# Edits to a minibinder against a Paenibacillaceae site-specific integrase

The binder covered a mostly helical surface of a site-specific integrase from Paenibacillaceae, where a patch of leucine, valine and phenylalanine lay among several arginines. The starting design, 67 residues long, met this surface with two helices and an N-terminal loop.

Target sequence: MTKRCIDDLIDSFTVYLEINRNYSKGTVENYNRTMVRLASWLKETRNITYIEDITANDLQLFLGTLKHPKHTTNTNKRHPKLGTVFAATTRARIISSIKQFFKWAVKQQYLRYDVSQL

Starting binder sequence: SFELTEEVLEKIELIIDILEEYFDKRGKDEDDIEEFIDKNIEKLAKIISEASSEKELEQYLYELLSQ

Predicted complex (target, then binder):
């Protein structure tokens, strides 16, 4: 059984998004950027390069790194609700991209389980 | 306080789309986008309030980005 390199699967995923989902180049690039950031973090911080070695805990740890620690709390004092919504929306987009990648990987039978169910 | 209607939420999504593309072309990541949003939140609120179309919103946002 051949383990699958995360970087190779990200490349295949971007082709799938462009060809099968007919996403624009800009949209595909956004997905690619998110997945490359995840892959780099997994390699450097978790010593993970194969998709089969990724756990749900690894993904939770990654998501914990996306937000700046709250040392800059209340920086948006004049528009705190708007600032909060911006931050939540950007985080939700990253989570959605990761979930789409793992859903695709399971559908392609590169994984047996979708470890990104959060 | 600022009202978070469905129209405002749609404008926020569009702003984030534009910022992601703009900063990606410049080798910047989400931390840079968050910093831009925090620094310009009053101007972004004004853009959201004043733009009557997606084209106007894009125009105002690109003007802000060019400063």
């Amino acid at each position: 059984m051949t383990k699958r390199c995360i970087d190779d699967l990200i490349d295949s995923f971007t082709v799938y998004l462009e060809i099968n989902r007919n996403y624009s180049k800009g949209t595909v690039e956004n997905y690619n950027r998110t997945m490359v950031r995840l892959a780099s973090w997994l390699k450097e911080t978790r010593n993970i390069t194969y998709i089969e070695d990724i756990t749900a805990n690894d993904l939770q740890l990654f998501l914990g790194t996306l937000k700046h620690p709250k040392h800059t709390t209340n920086t948006n004092k004049r528009h705190p609700k708007l600032g909060t919504v911006f931050a939540a929306t950007t985080r939700a987009r990253i989570i959605s991209s990761i979930k789409q990648f793992f859903k695709w990987a399971v559908k392609q039978q590169y994984l047996r389980y979708d470890v990104s169910q959060l | 306080s600022f009202e978070l209607t469905e129209e405002v939420l749609e404008k926020i999504e569009l702003i984030i789309d534009i910022l992601e593309e703009y900063f990606d072309k410049r080798g910047k990541d989400e931390d840079d986008i968050e910093e831009f949003i925090d620094k310009n939140i009053e101007k972004l609120a004004k853009i959201i309030s004043e733009a009557s179309s997606e084209k106007e919103l894009e125009q105002y946002l690109y003007e802000l980005l060019s400063q």

All structures and effects on binding were computed rather than measured, and may be mistaken. Each mutant was made from, and compared with, the current lead, initially the starting design. All edited positions belong to the binder.

## I to E at position 15, E to D at 20, D to N at 24

In the first helix, I15 lay against target F86, while E20 and D24 formed salt bridges with target R93 and R33, respectively. These edits were predicted to weaken binding. No reliable binding geometry emerged. A charge beside the hydrophobic patch may have been costly, but its effect was not isolated.

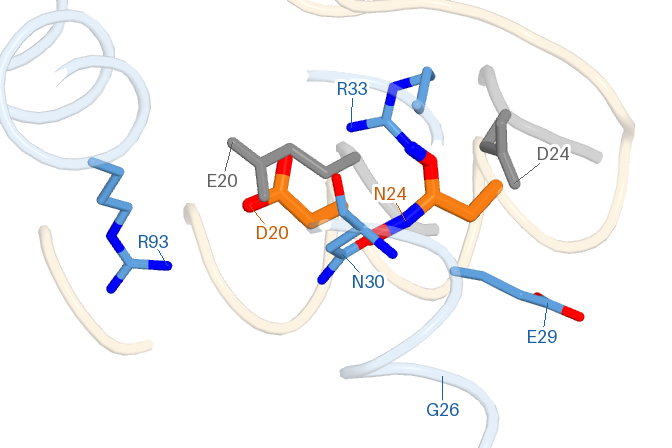
Edits E to D at 20 and D to N at 24 (old side chains gray, new orange), near target R33 and R93 (blue). Only one of the repeated predictions is pictured each time, with dashes for its possible hydrogen bonds; the text follows the consensus of the predictions, so the two can differ.

## E to K at position 13, E to D at 21

Binder E13 made a salt bridge and a backbone hydrogen bond with target R93; E21, on the same helix, had no consistent partner. The computed outcome was a loss of binding. The mutant could not be placed with confidence, leaving repulsion between lysine and arginine only a possibility.

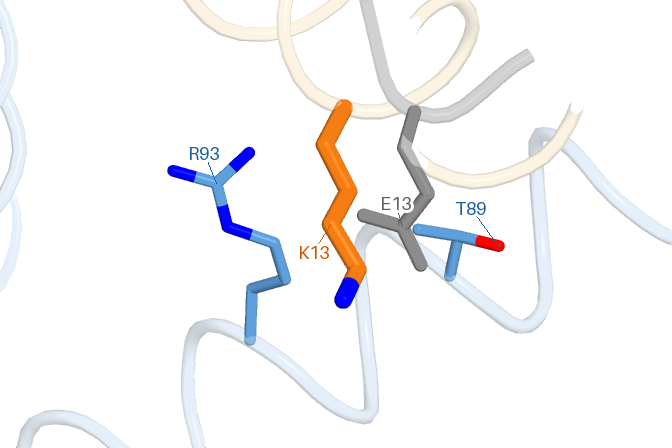
E to K at position 13, with target T89 and R93.

## E to K at position 20, D to L at 38, I to V at 41

Binder E20 paired with target R93. In the second helix, D38 had no stable contact and I41 rested on target L82 and F86. In this mutant, the modelled interaction was weakened. Its placement was uncertain; either the charge reversal or the smaller valine could have contributed.

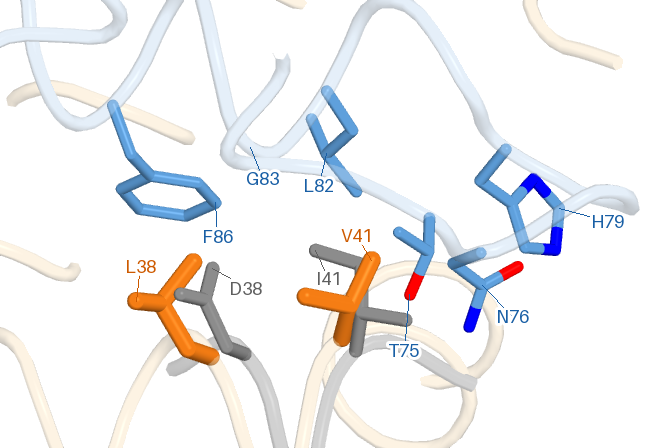
I to V at 41 and D to L at 38, with target N76, L82 and F86.

## D to M at position 17

Binder D17 was one of three first-helix acids paired with target R93. On this prediction, methionine would make binding weaker. No dependable pose was obtained, but this single edit suggested that the negative charge mattered.

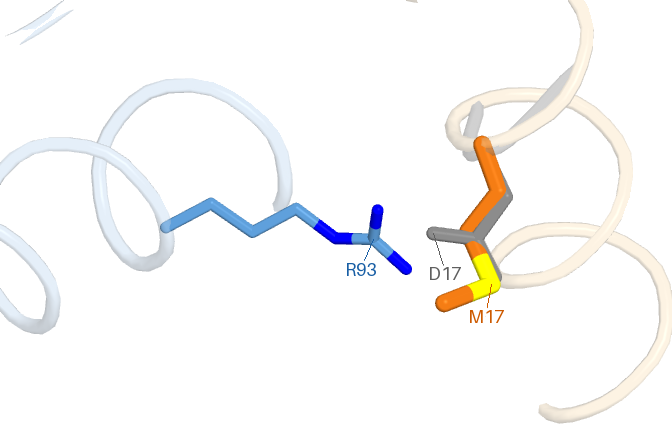
D to M at position 17, overlaid on the current lead's pose beside target R93.

## E to K at position 13, D to E at 38

Binder E13 engaged target R93, whereas D38 lacked a steady partner. The edits left predicted binding about as it was. K13 only grazed target T89 and R93, and E38 brushed target H71, T72 and T75. Lysine at 13 was thus tolerated here, so charge reversal alone seemed insufficient to explain the earlier loss with this edit.

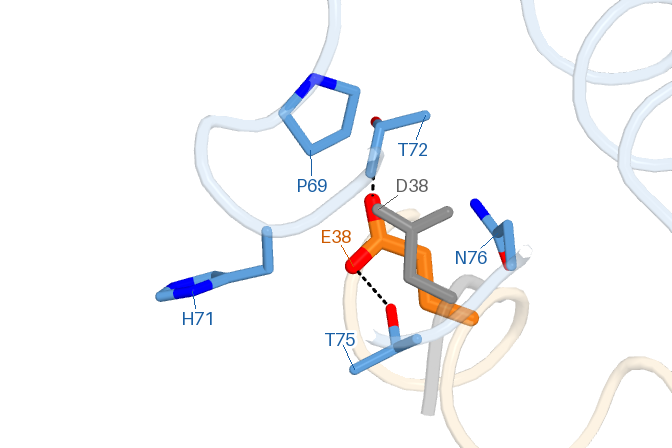
D to E at position 38, with target H71, T72 and T75.

## E to A at position 13, I to G at 15, E to M at 20

Both binder glutamates bridged to target R93, and I15 touched target F86. The predicted outcome was a loss of binding. No trustworthy complex was modelled. Removing two acids, or placing flexible glycine within a helix, might have been responsible.

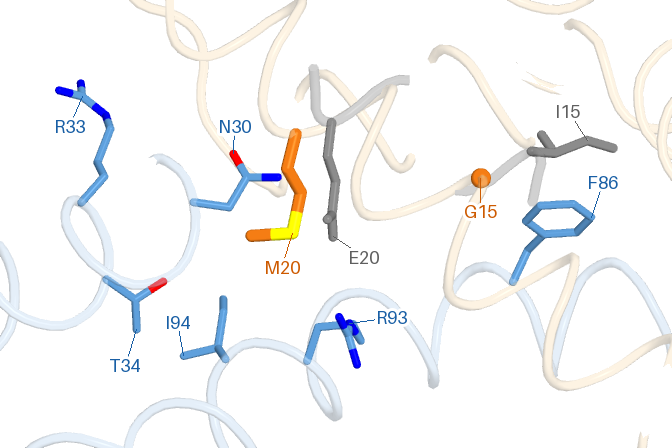
E to M at 20 and I to G at 15, with target F86 and R93.

## D to E at position 17, E to Q at 30

Binder D17 paired with target R93, and second-helix E30 with target R37. In this mutant, the computed interaction was roughly preserved. E17 made only glancing contact with target N30 and R93, while Q30 leaned on target R37. The salt bridge from position 30 appeared dispensable.

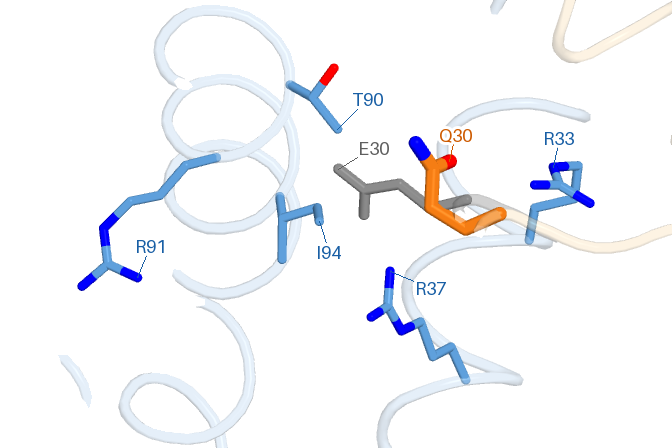
E to Q at position 30, with target R37 and I94.

## D to F at position 24, E to D at 42

Binder D24 bridged to target R33 but sat near the like charge of target E29; second-helix E42 paired with target R78. On this prediction, the edits would make binding much stronger, and the mutant became the current lead. F24 lay against target N30 and R33, and D42 kept its salt bridge. Exchanging repulsion for aromatic packing was a plausible cause, although neither edit was tested alone.

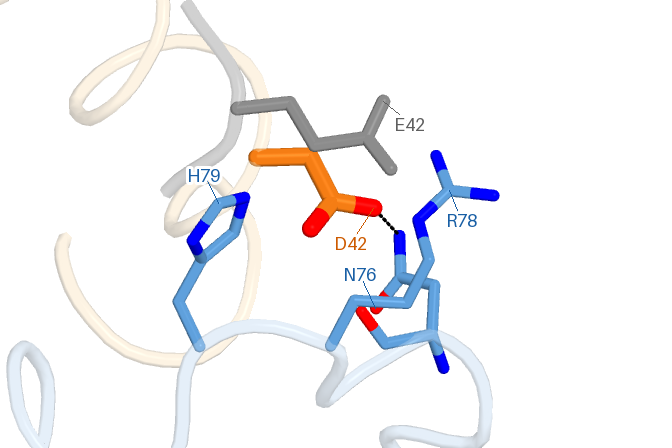
E to D at position 42, with target N76, R78 and H79.

## L to I at position 4, E to Y at 30, E to R at 34

Binder loop residue L4 touched target V85. In the second helix, E30 contacted target T34, R37 and I94, and E34 met target H68. The edits strengthened predicted binding and were carried forward. I4 reached target L82 and V85, Y30 spread over target T90, R93 and I94, and R34 hydrogen-bonded to the backbone of target K67. Broader packing and the new hydrogen bond may both have helped.

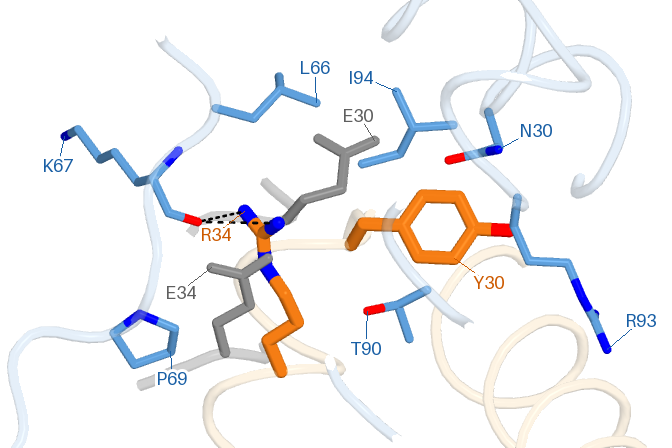
E to Y at 30 and E to R at 34, with target K67, T90, R93 and I94.

## I to N at position 4, F to Y at 24, I to F at 37

Binder I4 contacted target L82 and V85, F24 now met target G26 and N30, and I37 touched target F86. The modelled outcome was a large loss of binding. N4 disengaged, while Y24 met target N30 and R33. F37 covered target L82, G83 and F86, but binder I12 and I15 lost contact with that phenylalanine, suggesting that the larger ring crowded them out.

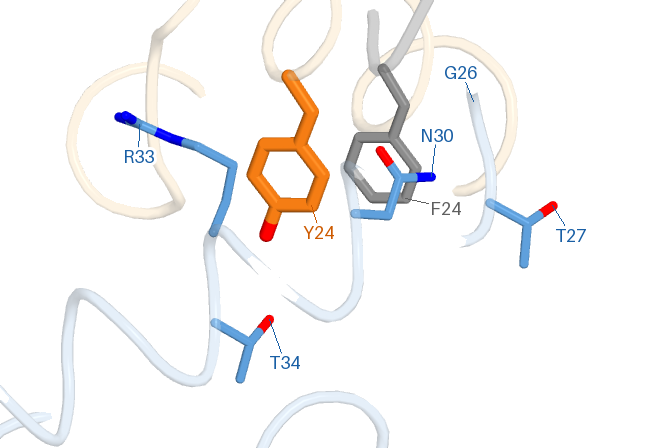
F to Y at position 24, with target N30 and R33.

## D to Y at position 31

Binder D31, in the second helix, formed a salt bridge with target R37. In this mutant, the predicted interaction was strengthened, making it the current lead. Y31 nestled against target R37, T65 and L66 and hydrogen-bonded to T65. A broad ring with a polar tip apparently suited this site better than a short acid.

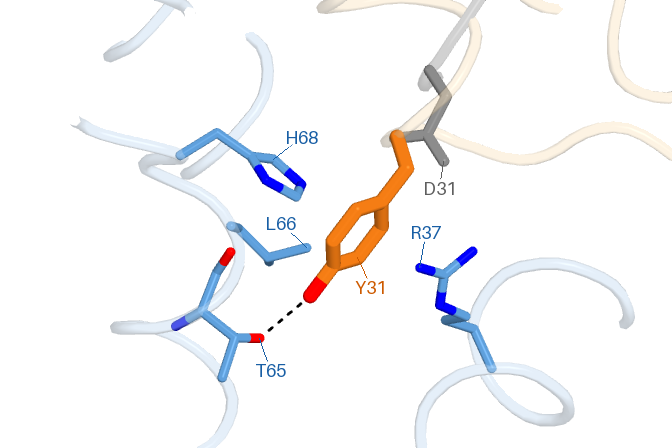
D to Y at position 31, with target R37, T65 and L66.

## I to Q at position 12, E to F at 20, I to M at 37

Binder I12 sat on target L82, V85 and F86, E20 bonded with target N30 and R93, and I37 touched target F86. On this prediction, the edits would make binding far weaker. Q12 lost target L82 but hydrogen-bonded to T89; F20 met target T90, R93 and I94; M37 met target F86 and T90. The new contacts probably could not offset a lost salt bridge and a polar group in the hydrophobic patch.

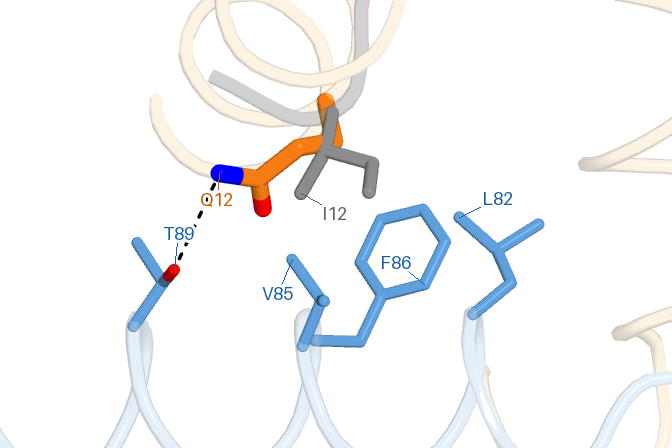
I to Q at position 12, with target L82, V85, F86 and T89.

## R to Y at position 34

In the current lead, R34 hydrogen-bonded to target T90 and the backbone of target A87. The edit weakened computed binding. Y34 rested on target L66, A87, T90 and I94 but made neither bond, implying that arginine's hydrogen bonds were worth more here than added packing.

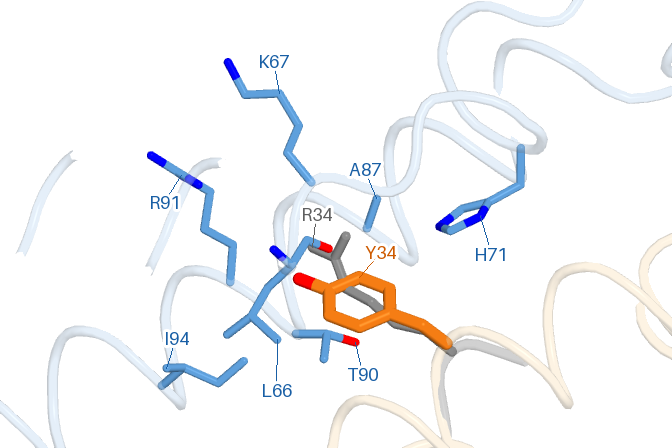
R to Y at position 34, with target L66, A87, T90 and I94.

## E to I at position 13, Y to E at 30, I to Y at 41

Binder E13 paired with target R93, Y30 covered target T90, R93 and I94, and I41 contacted target L82 and F86. The predicted outcome was a severe loss of binding. With no reliable pose, lost packing at 30 and crowding at 41 remained conjectures.

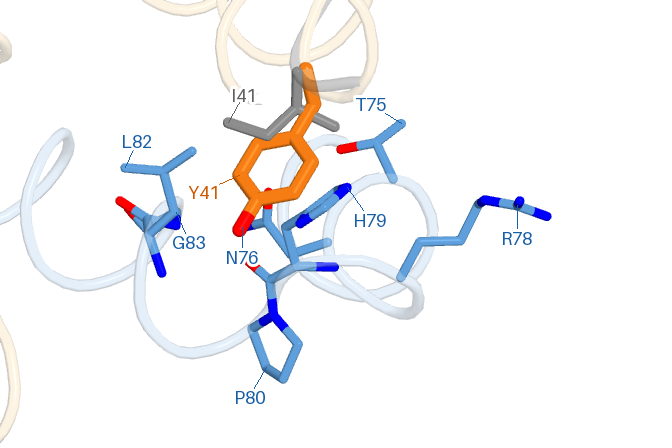
I to Y at position 41, overlaid on the current lead's pose near target H79, L82 and G83.

## F to D at position 24, K to E at 25, D to N at 38

Binder F24 lay across target E29, N30 and R33; K25 skimmed target E29, and D38 skimmed target T72, T75 and N76. In this mutant, the modelled interaction was greatly weakened. D24 again bridged to target R33 close to target E29, binder E25 had no steady partner, and N38 touched target P69. The result fitted a preference for a ring over an acid at 24, without isolating it.

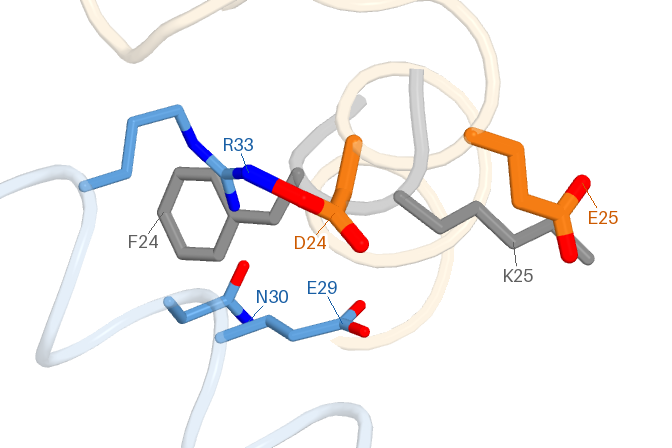
F to D at 24 and K to E at 25, with target E29, N30 and R33.

## E to I at position 13, D to A at 17

Both binder acids formed salt bridges with target R93. On this prediction, replacing them would make binding much weaker. Neither new residue held a contact, and binder I16 and E20 stopped packing against that arginine. Given the earlier mutants at these positions, losing D17 was the likelier cause.

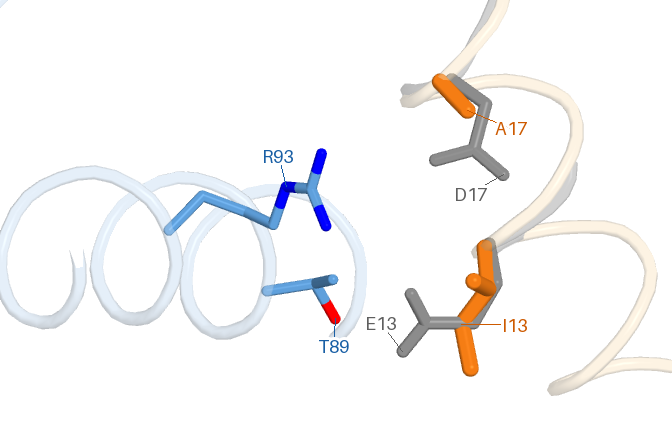
E to I at 13 and D to A at 17, with target T89 and R93.

## F to L at position 24, Y to E at 30

Binder F24 touched target E29, N30 and R33, and Y30 touched target T90, R93 and I94. The edits sharply weakened predicted binding. L24 kept all three partners, whereas E30 kept only target I94. This pointed toward the missing tyrosine, though leucine may also have packed less well.

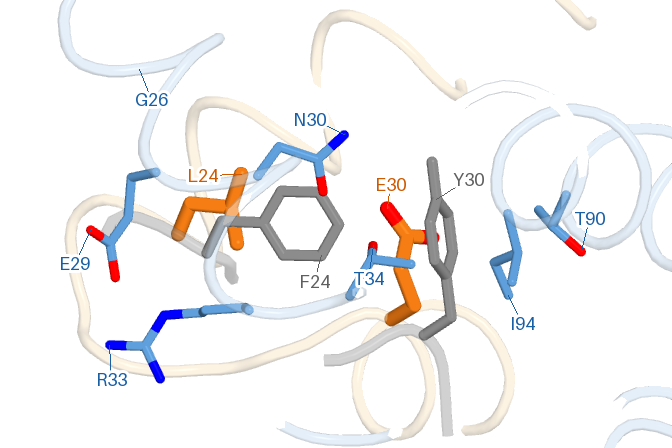
Y to E at 30 and F to L at 24, with target N30, R33, T90 and I94.

## L to I at position 9

Binder L9, in the first helix, scarcely reached target V85. The computed outcome was no real change in binding, and the edit was not kept. I9 made no lasting contact, consistent with a peripheral position.

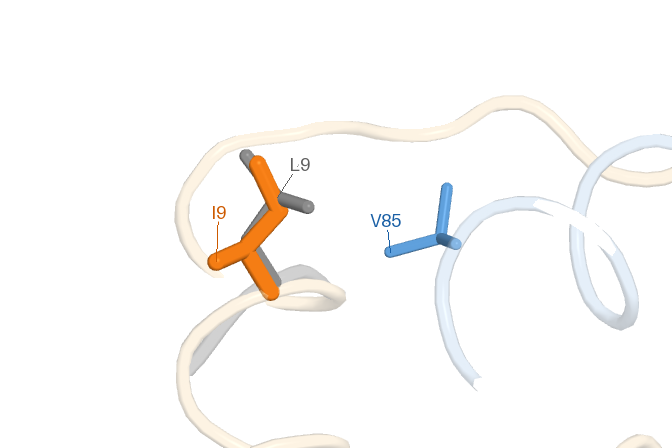
L to I at position 9, with target V85.

## The final design and what the predictions favored

The best design carried L to I at position 4, D to F at 24, E to Y at 30, D to Y at 31, E to R at 34 and E to D at 42. It was predicted to bind far better than the starting design, with a confidently modelled interface.

Final binder sequence: SFEITEEVLEKIELIIDILEEYFFKRGKDYYDIREFIDKNIDKLAKIISEASSEKELEQYLYELLSQ

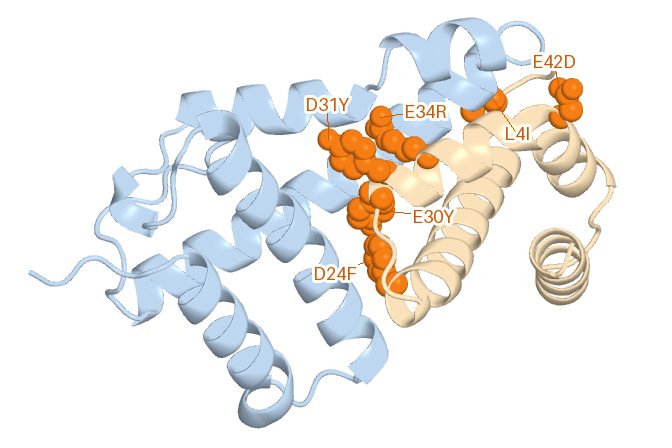
The final complex, with the target pale blue, the binder pale orange and side chains that differ from the start as orange spheres.

The predictions favored aliphatic side chains at binder positions 4, 12, 15, 16, 37, 41, 44 and 48, covering the target patch of L82, V85 and F86. Around it, they favored acids facing target R93, most clearly at 17, probably at 20 and less strictly at 13. An acid at 42 remained paired with target R78.

The gains came with phenylalanine at 24, tyrosines at 30 and 31, and a hydrogen-bonding arginine at 34, although only 31 and 34 were tested singly. Target arginines therefore did not always call for an acid, since their long, flat-ended side chains also offered surfaces for aromatic rings.

Mostly on the evidence of combined edits, the predictions disfavored polar residues, glycine or bulky rings in the aliphatic cluster, an acid near target E29, removal of the charge at binder position 17 or 20, and loss of the rings at 24 and 30 or the hydrogen bonds at 34.